The target was an Apple domain-containing protein from Daphnia, and the sequence used may represent just one of its domains.

Target sequence: MLRKLIPSTLVTSQLQRMTIYPFFIFLFLLTSVFARSWKIGDNGLVRWDNNCHFLGYVMTQRDVLSEDCGKTCISMPFCTHFTHAGRTCYLKRNTDGWRERDEDNNTCGFIPGRSLQPLRK

The binder was a 74-residue minibinder with three helices.

Starting binder: QEELQAIQEQQRKDREFGREMMRAMREAKRAGAAKTAAGQAAFRAKVERYLLKVYGRPFAPDDEDFLAYALRQI

Predicted complex (target, then binder):
């Protein structure tokens, strides 16, 4: 009578694979959290995201819908970036970079080629 | 294809305008242009010229907001 033994090493190997895969997935997710993934808008001219606020440098403001903030900035060649909060598009100018933070209910965006991207750190 | 070319042309114009405006603001700051009516008028005229040259459009009411902001910065 040949007994098929399932060796303990197969069970241990399965556990190691399960442990290793979640660990690598967690490490991969950690590196992704450090970089905002910008959405493309306004026919490719704008980079934008939700839950986002750009600090300072308000040149002027317009009461427009969030979806119209980017094209409003485009129409003003001096506008480099924007934040939409409440009912208001805050149109901004700084060519030397700027700070960003997470902010529920806000959107923010910028126009590549008019200025530097948000200031890191 | 035509849409991609239009995007690239807009981005080229934006880069050209950005470079010209950075130079103009730096020069105006060094000259103290914000301190005098003549300096402010000269800076405005340069902005008008760049808008026409790069974008083919006149100075518009919305550009007054930028002009005021730029003069506070220089």

The site spanned the target's loop residues M76, P77 and F78, strand residues M59, T60 and R62 and, farther along, L45, G113 and R114. The binder's first and third helices made most of the initial contacts. All structures and binding effects described here were predicted by computer, not measured in a laboratory. Each mutant was compared with its parent, the best design up to that point.

The first mutant, D14Y with F17L, was predicted to be severely damaging. Binder D14 had formed a salt bridge with target R114, and F17 had rested against target P77 and F78. The substitutions removed a charge and an aromatic ring together, and no reliable binding arrangement emerged.

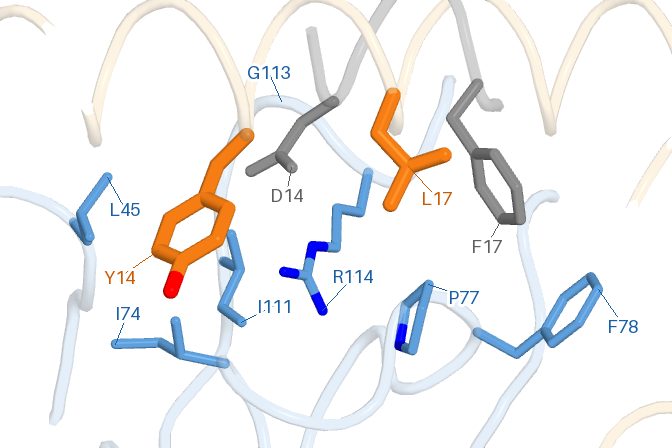
D14Y and F17L near target P77, F78 and R114, with old side chains gray, new ones orange and target residues blue. The close-ups each come from a single predicted structure, whose polar contacts are dashed; a bond that most other predictions lack is treated as absent in the text.

Q11R, in the first helix, was expected to help. Glutamine had only grazed target G44 and L45, whereas arginine hydrogen-bonded to the G44 backbone and lay against P112. Its longer reach apparently outweighed the nearby positive charge of target R47. This mutant became the parent.

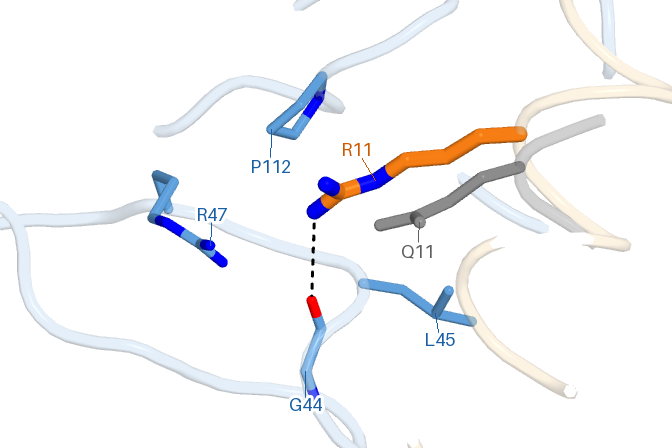
Q11R beside target G44, L45, R47 and P112.

With Q10R, Y55F and A70T, computed binding went down sharply. In the parent, Q10 had touched target L45, Y55 had met P77, and A70 had sat against F78. The mutant could not be placed with confidence, so the responsible substitution remained unclear.

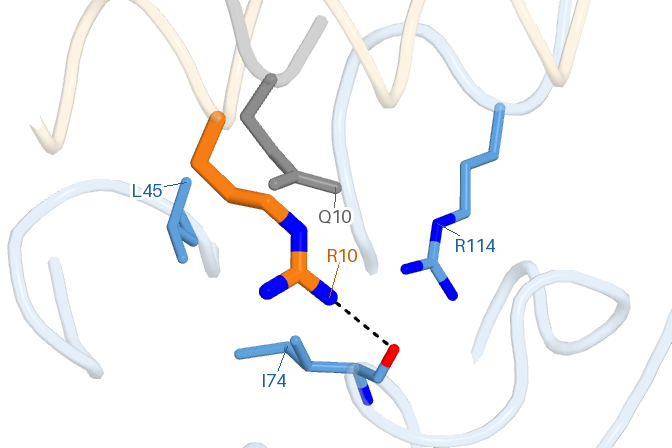
Q10R with target L45, I74 and R114.

I7T, R11L and D63Q together were expected to hurt badly. Threonine made I7's contact with target G44 and L45 more polar, and leucine could not supply R11's side-chain hydrogen bond. D63 had only brushed target P77. Weaker anchoring of the first helix was plausible, but there was no dependable complex to inspect.

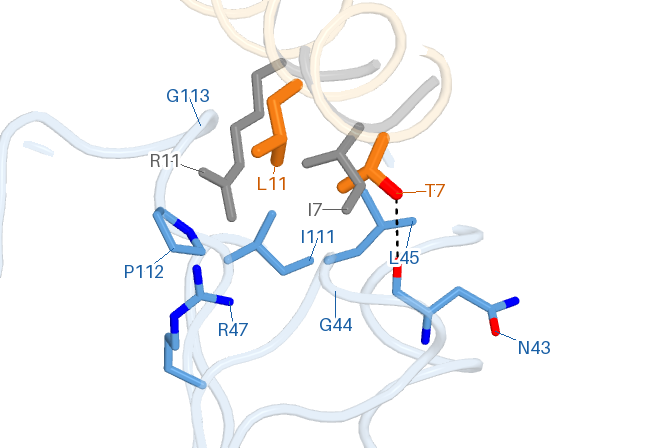
R11L and I7T near target G44, L45, R47 and P112.

Two charge reversals, R15E and D62R, were predicted to diminish binding greatly, and left the binder's placement uncertain. R15 had scarcely reached target G113, but binder D62 had formed a salt bridge with target R62. Setting one arginine against another was the likelier problem, although neither reversal was tested alone.

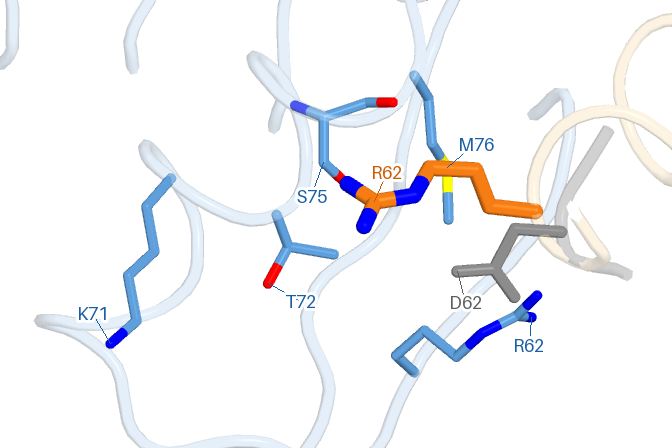
D62R, overlaid on the parent's pose, near target R62, S75 and M76.

For M25F plus Y69L, computed binding fell a long way. M25 had touched target F78, while Y69 had packed against M59, F78 and R93 and hydrogen-bonded to the R93 backbone. Leucine lacks tyrosine's reach and hydroxyl, and phenylalanine is more rigid than methionine. Either could explain why no convincing complex formed.

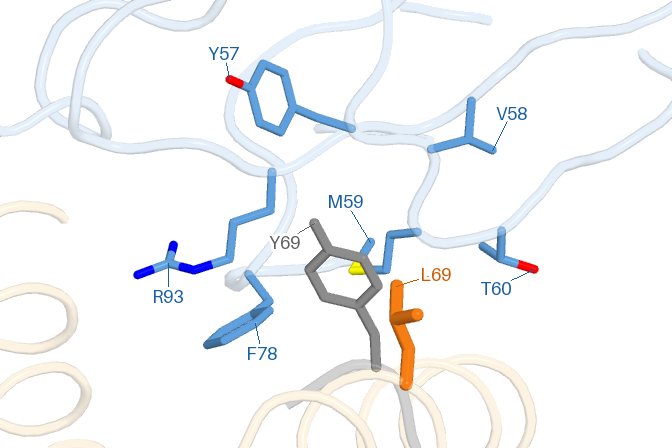
Y69L, overlaid on the parent's pose, near target M59, F78 and R93.

D65S with Y69F was predicted to be highly damaging. Serine still touched target T60 but lost aspartate's hydrogen bond to it and the salt bridge to target R62. Phenylalanine packed against target V58 and M59, giving up F78 and R93, including the backbone hydrogen bond. Packing alone seemed a poor replacement for these polar links.

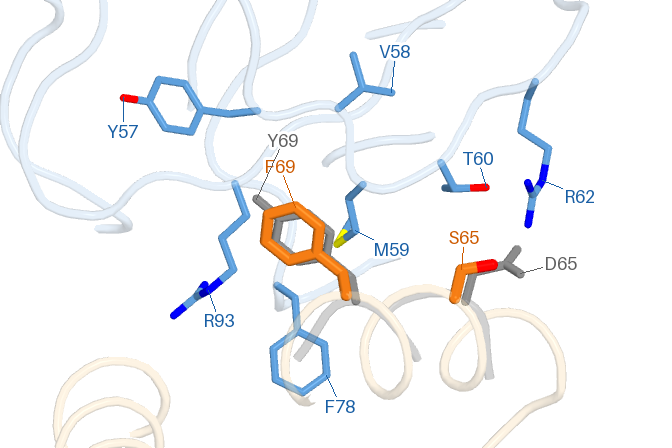
Y69F and D65S with target M59, T60, R62 and R93.

Pairing R15H with F17L was expected to hurt considerably. Histidine, like arginine, hardly met target G113, and leucine kept the contact with P77 while adding F78. Elsewhere, binder I7, R11 and M25 lost contacts, but others appeared, so the contacts did not readily explain the drop.

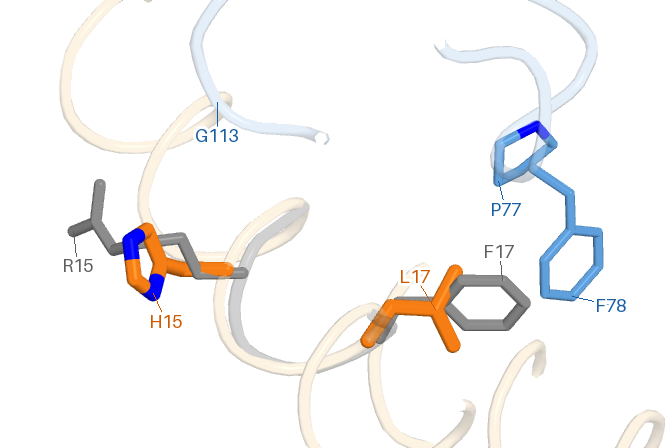
F17L and R15H near target P77, F78 and G113.

G18E and A70M were predicted to boost binding greatly. G18 had made no lasting contact, whereas glutamate lay against target F78 and formed a salt bridge with R93. Methionine kept alanine's contact with F78 while offering more nonpolar surface. Both suited an aromatic ring beside a positive charge, and their contributions could not be separated. Binder R11 also moved its hydrogen bond from the target's G44 backbone to that of P112. Both substitutions were carried forward.

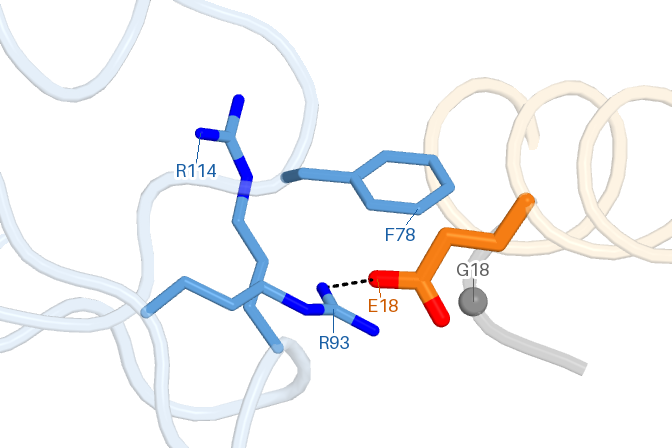
G18E with target F78, R93 and R114.

The combination of I7V, D62L and F66L was predicted to be advantageous. Valine preserved the contact with target G44 and L45, and L66 still covered M76, P77 and F78. L62 gave up the salt bridge and backbone hydrogen bond to target R62 but packed against that residue, M76 and L91. Nonpolar contact may have compensated, especially as binder D65 still paired with the arginine. This triple mutant became the parent.

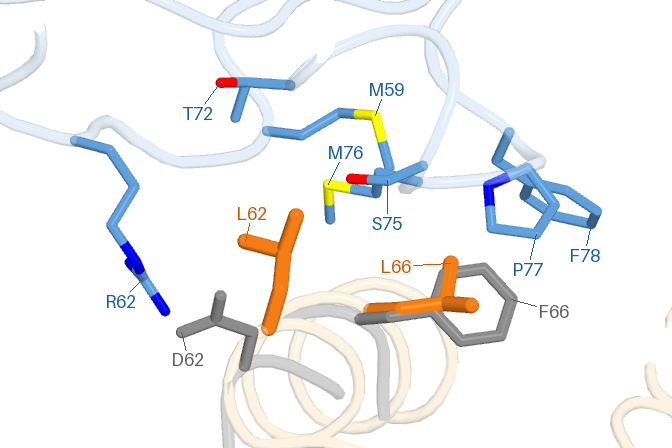
F66L and D62L near target R62, M76, P77 and F78.

Computed binding went down steeply with F17W and D65Y, and no trustworthy pose was found. Tryptophan enlarged the ring facing target P77 and F78, while tyrosine replaced the carboxylate that had engaged T60 and R62. Crowding, the lost salt bridge or both may have been responsible.

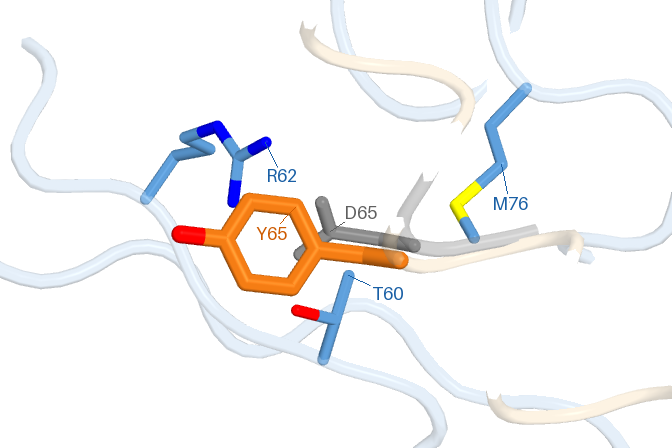
D65Y, overlaid on the parent's pose, with target T60, R62 and M76.

A mutant carrying F17K, P61A and D63H was expected to hurt binding severely. P61 and D63 had been marginal to the interface, but F17 had pressed against target P77 and F78. Lysine's charge seemed a poor match for those nonpolar rings, though the modelled complex was too uncertain to confirm this.

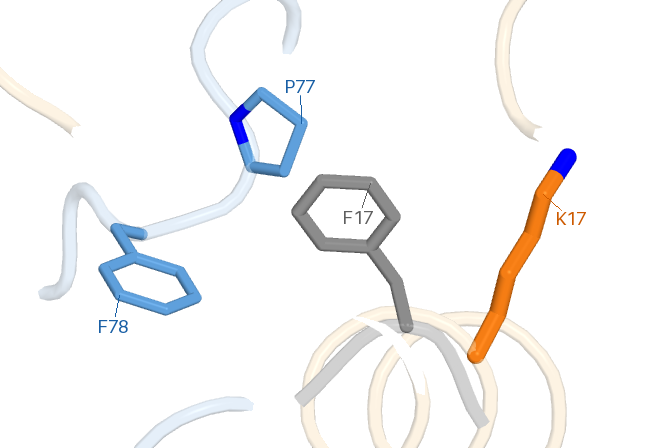
F17K, overlaid on the parent's pose, beside target P77 and F78.

R57N, in the loop before the binder's third helix, was predicted to diminish binding. Arginine had hydrogen-bonded to the backbone of target S75, whereas the shorter asparagine held no steady contact. Binder L62 also lost its packing on target R62 and M76, suggesting that the loop's bond helped to seat the neighboring helix.

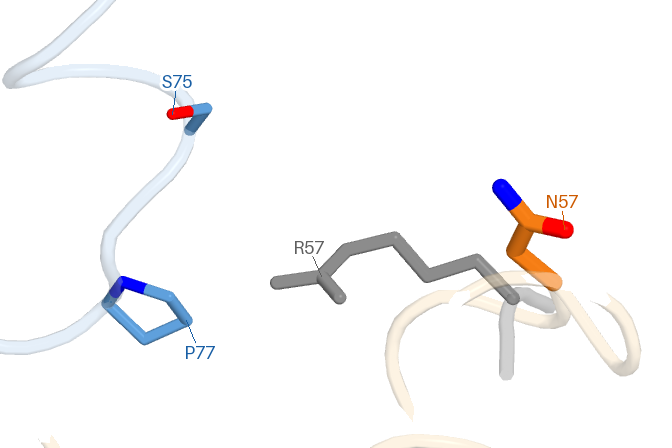
R57N near target S75 and P77.

On its own, D14Y was predicted to be very damaging. Tyrosine still touched target R114 but could not form the salt bridge. The binder shifted, and its E3 and V7 left target N43, G44 and L45. The charge pair therefore seemed to hold the first helix in register.

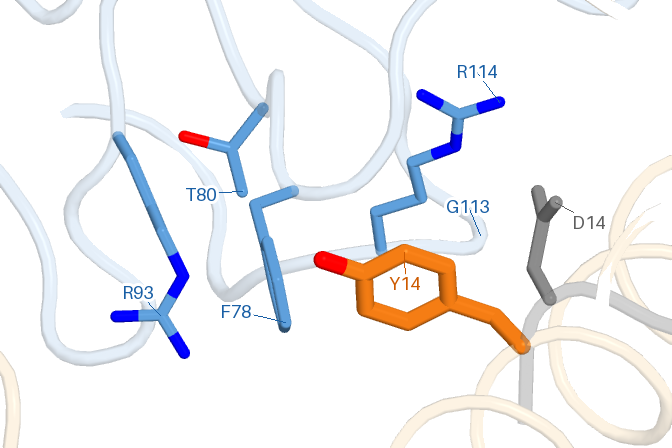
D14Y with target F78, R93, G113 and R114.

Under R11L and L62G, computed binding went down. L11 kept the contact with target G113 and removed the like-charge pairing with R47. G62 made a backbone hydrogen bond to target R62 but had no side chain to pack against R62, M76 and L91, and binder L66 also lost M76. The vacated space was a likely cost, and glycine tends to destabilize helices.

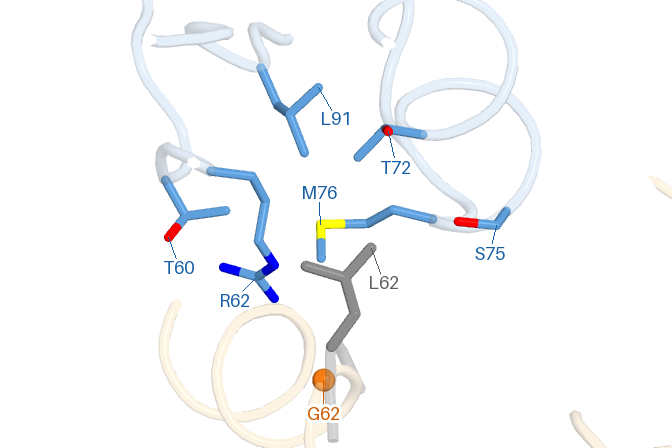
L62G among target R62, M76 and L91.

L66I together with Y69E was expected to hurt a great deal, and gave no credible binding arrangement. L66 had covered target M76, P77 and F78, where isoleucine, branched nearer the backbone, may have fitted less well. Glutamate, despite target R93 nearby, could not offer the ring that Y69 had laid against M59 and F78.

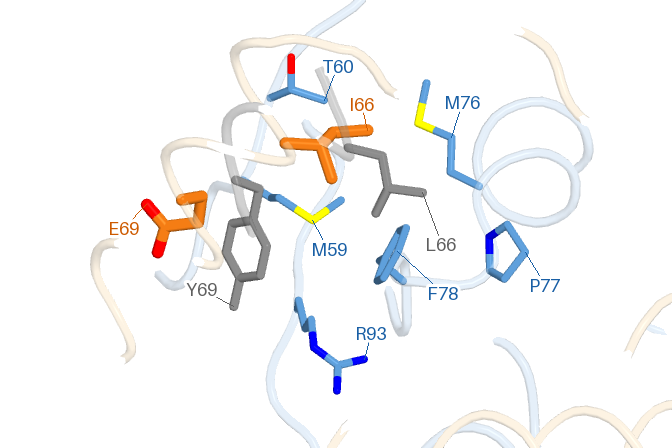
L66I and Y69E near target M59, M76, P77, F78 and R93.

R11K with Y55F was predicted to be tolerated, leaving computed binding about level. Lysine only skimmed target P112 and G113, while phenylalanine met P77 as tyrosine had. Neither the arginine's particular shape nor the tyrosine's hydroxyl appeared essential here. The parent was retained.

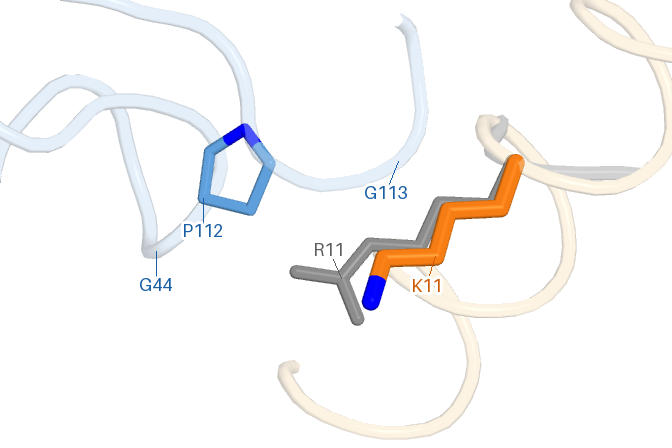
R11K beside target G44, P112 and G113.

The best design overall carried I7V, Q11R, G18E, D62L, F66L and A70M. Its interface was modelled with confidence, and its predicted binding was far better than that of the starting binder.

Final binder: QEELQAVQEQRRKDREFEREMMRAMREAKRAGAAKTAAGQAAFRAKVERYLLKVYGRPFAPLDEDLLAYMLRQI

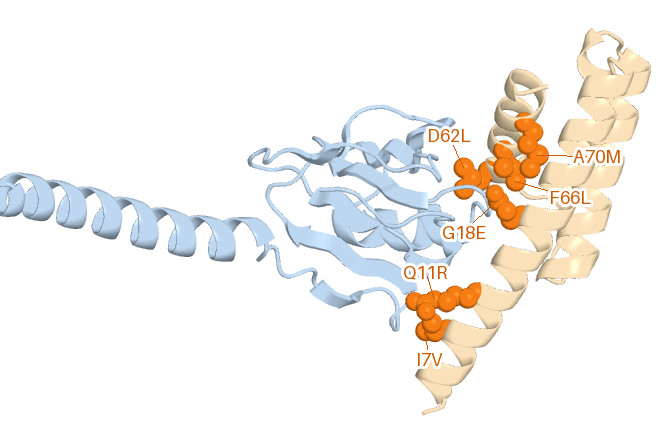
The final complex, with the target pale blue, the binder pale orange and side chains that differ from the start as orange spheres.

The predictions favored a nonpolar cover over target M76, P77 and F78, supplied by binder F17, M21, M22, M25, L66 and M70, with an aromatic ring at position 55 and leucine at 62 reaching target L91. Around it, they favored acidic side chains facing the target's arginines: binder D14 with R114, E18 with R93, and D65 with R62 and neighboring T60. Tyrosine suited position 69, a long basic side chain suited 11, and arginine at 57 reached the target's S75 backbone.

The clearest things to avoid, each tested alone, were a tyrosine in place of the acid at binder position 14 and a shortened side chain at 57. Replacing F17, D65 or Y69, or putting arginine or glycine at 62, always accompanied weaker predicted binding, but those warnings were less certain because other substitutions came with them.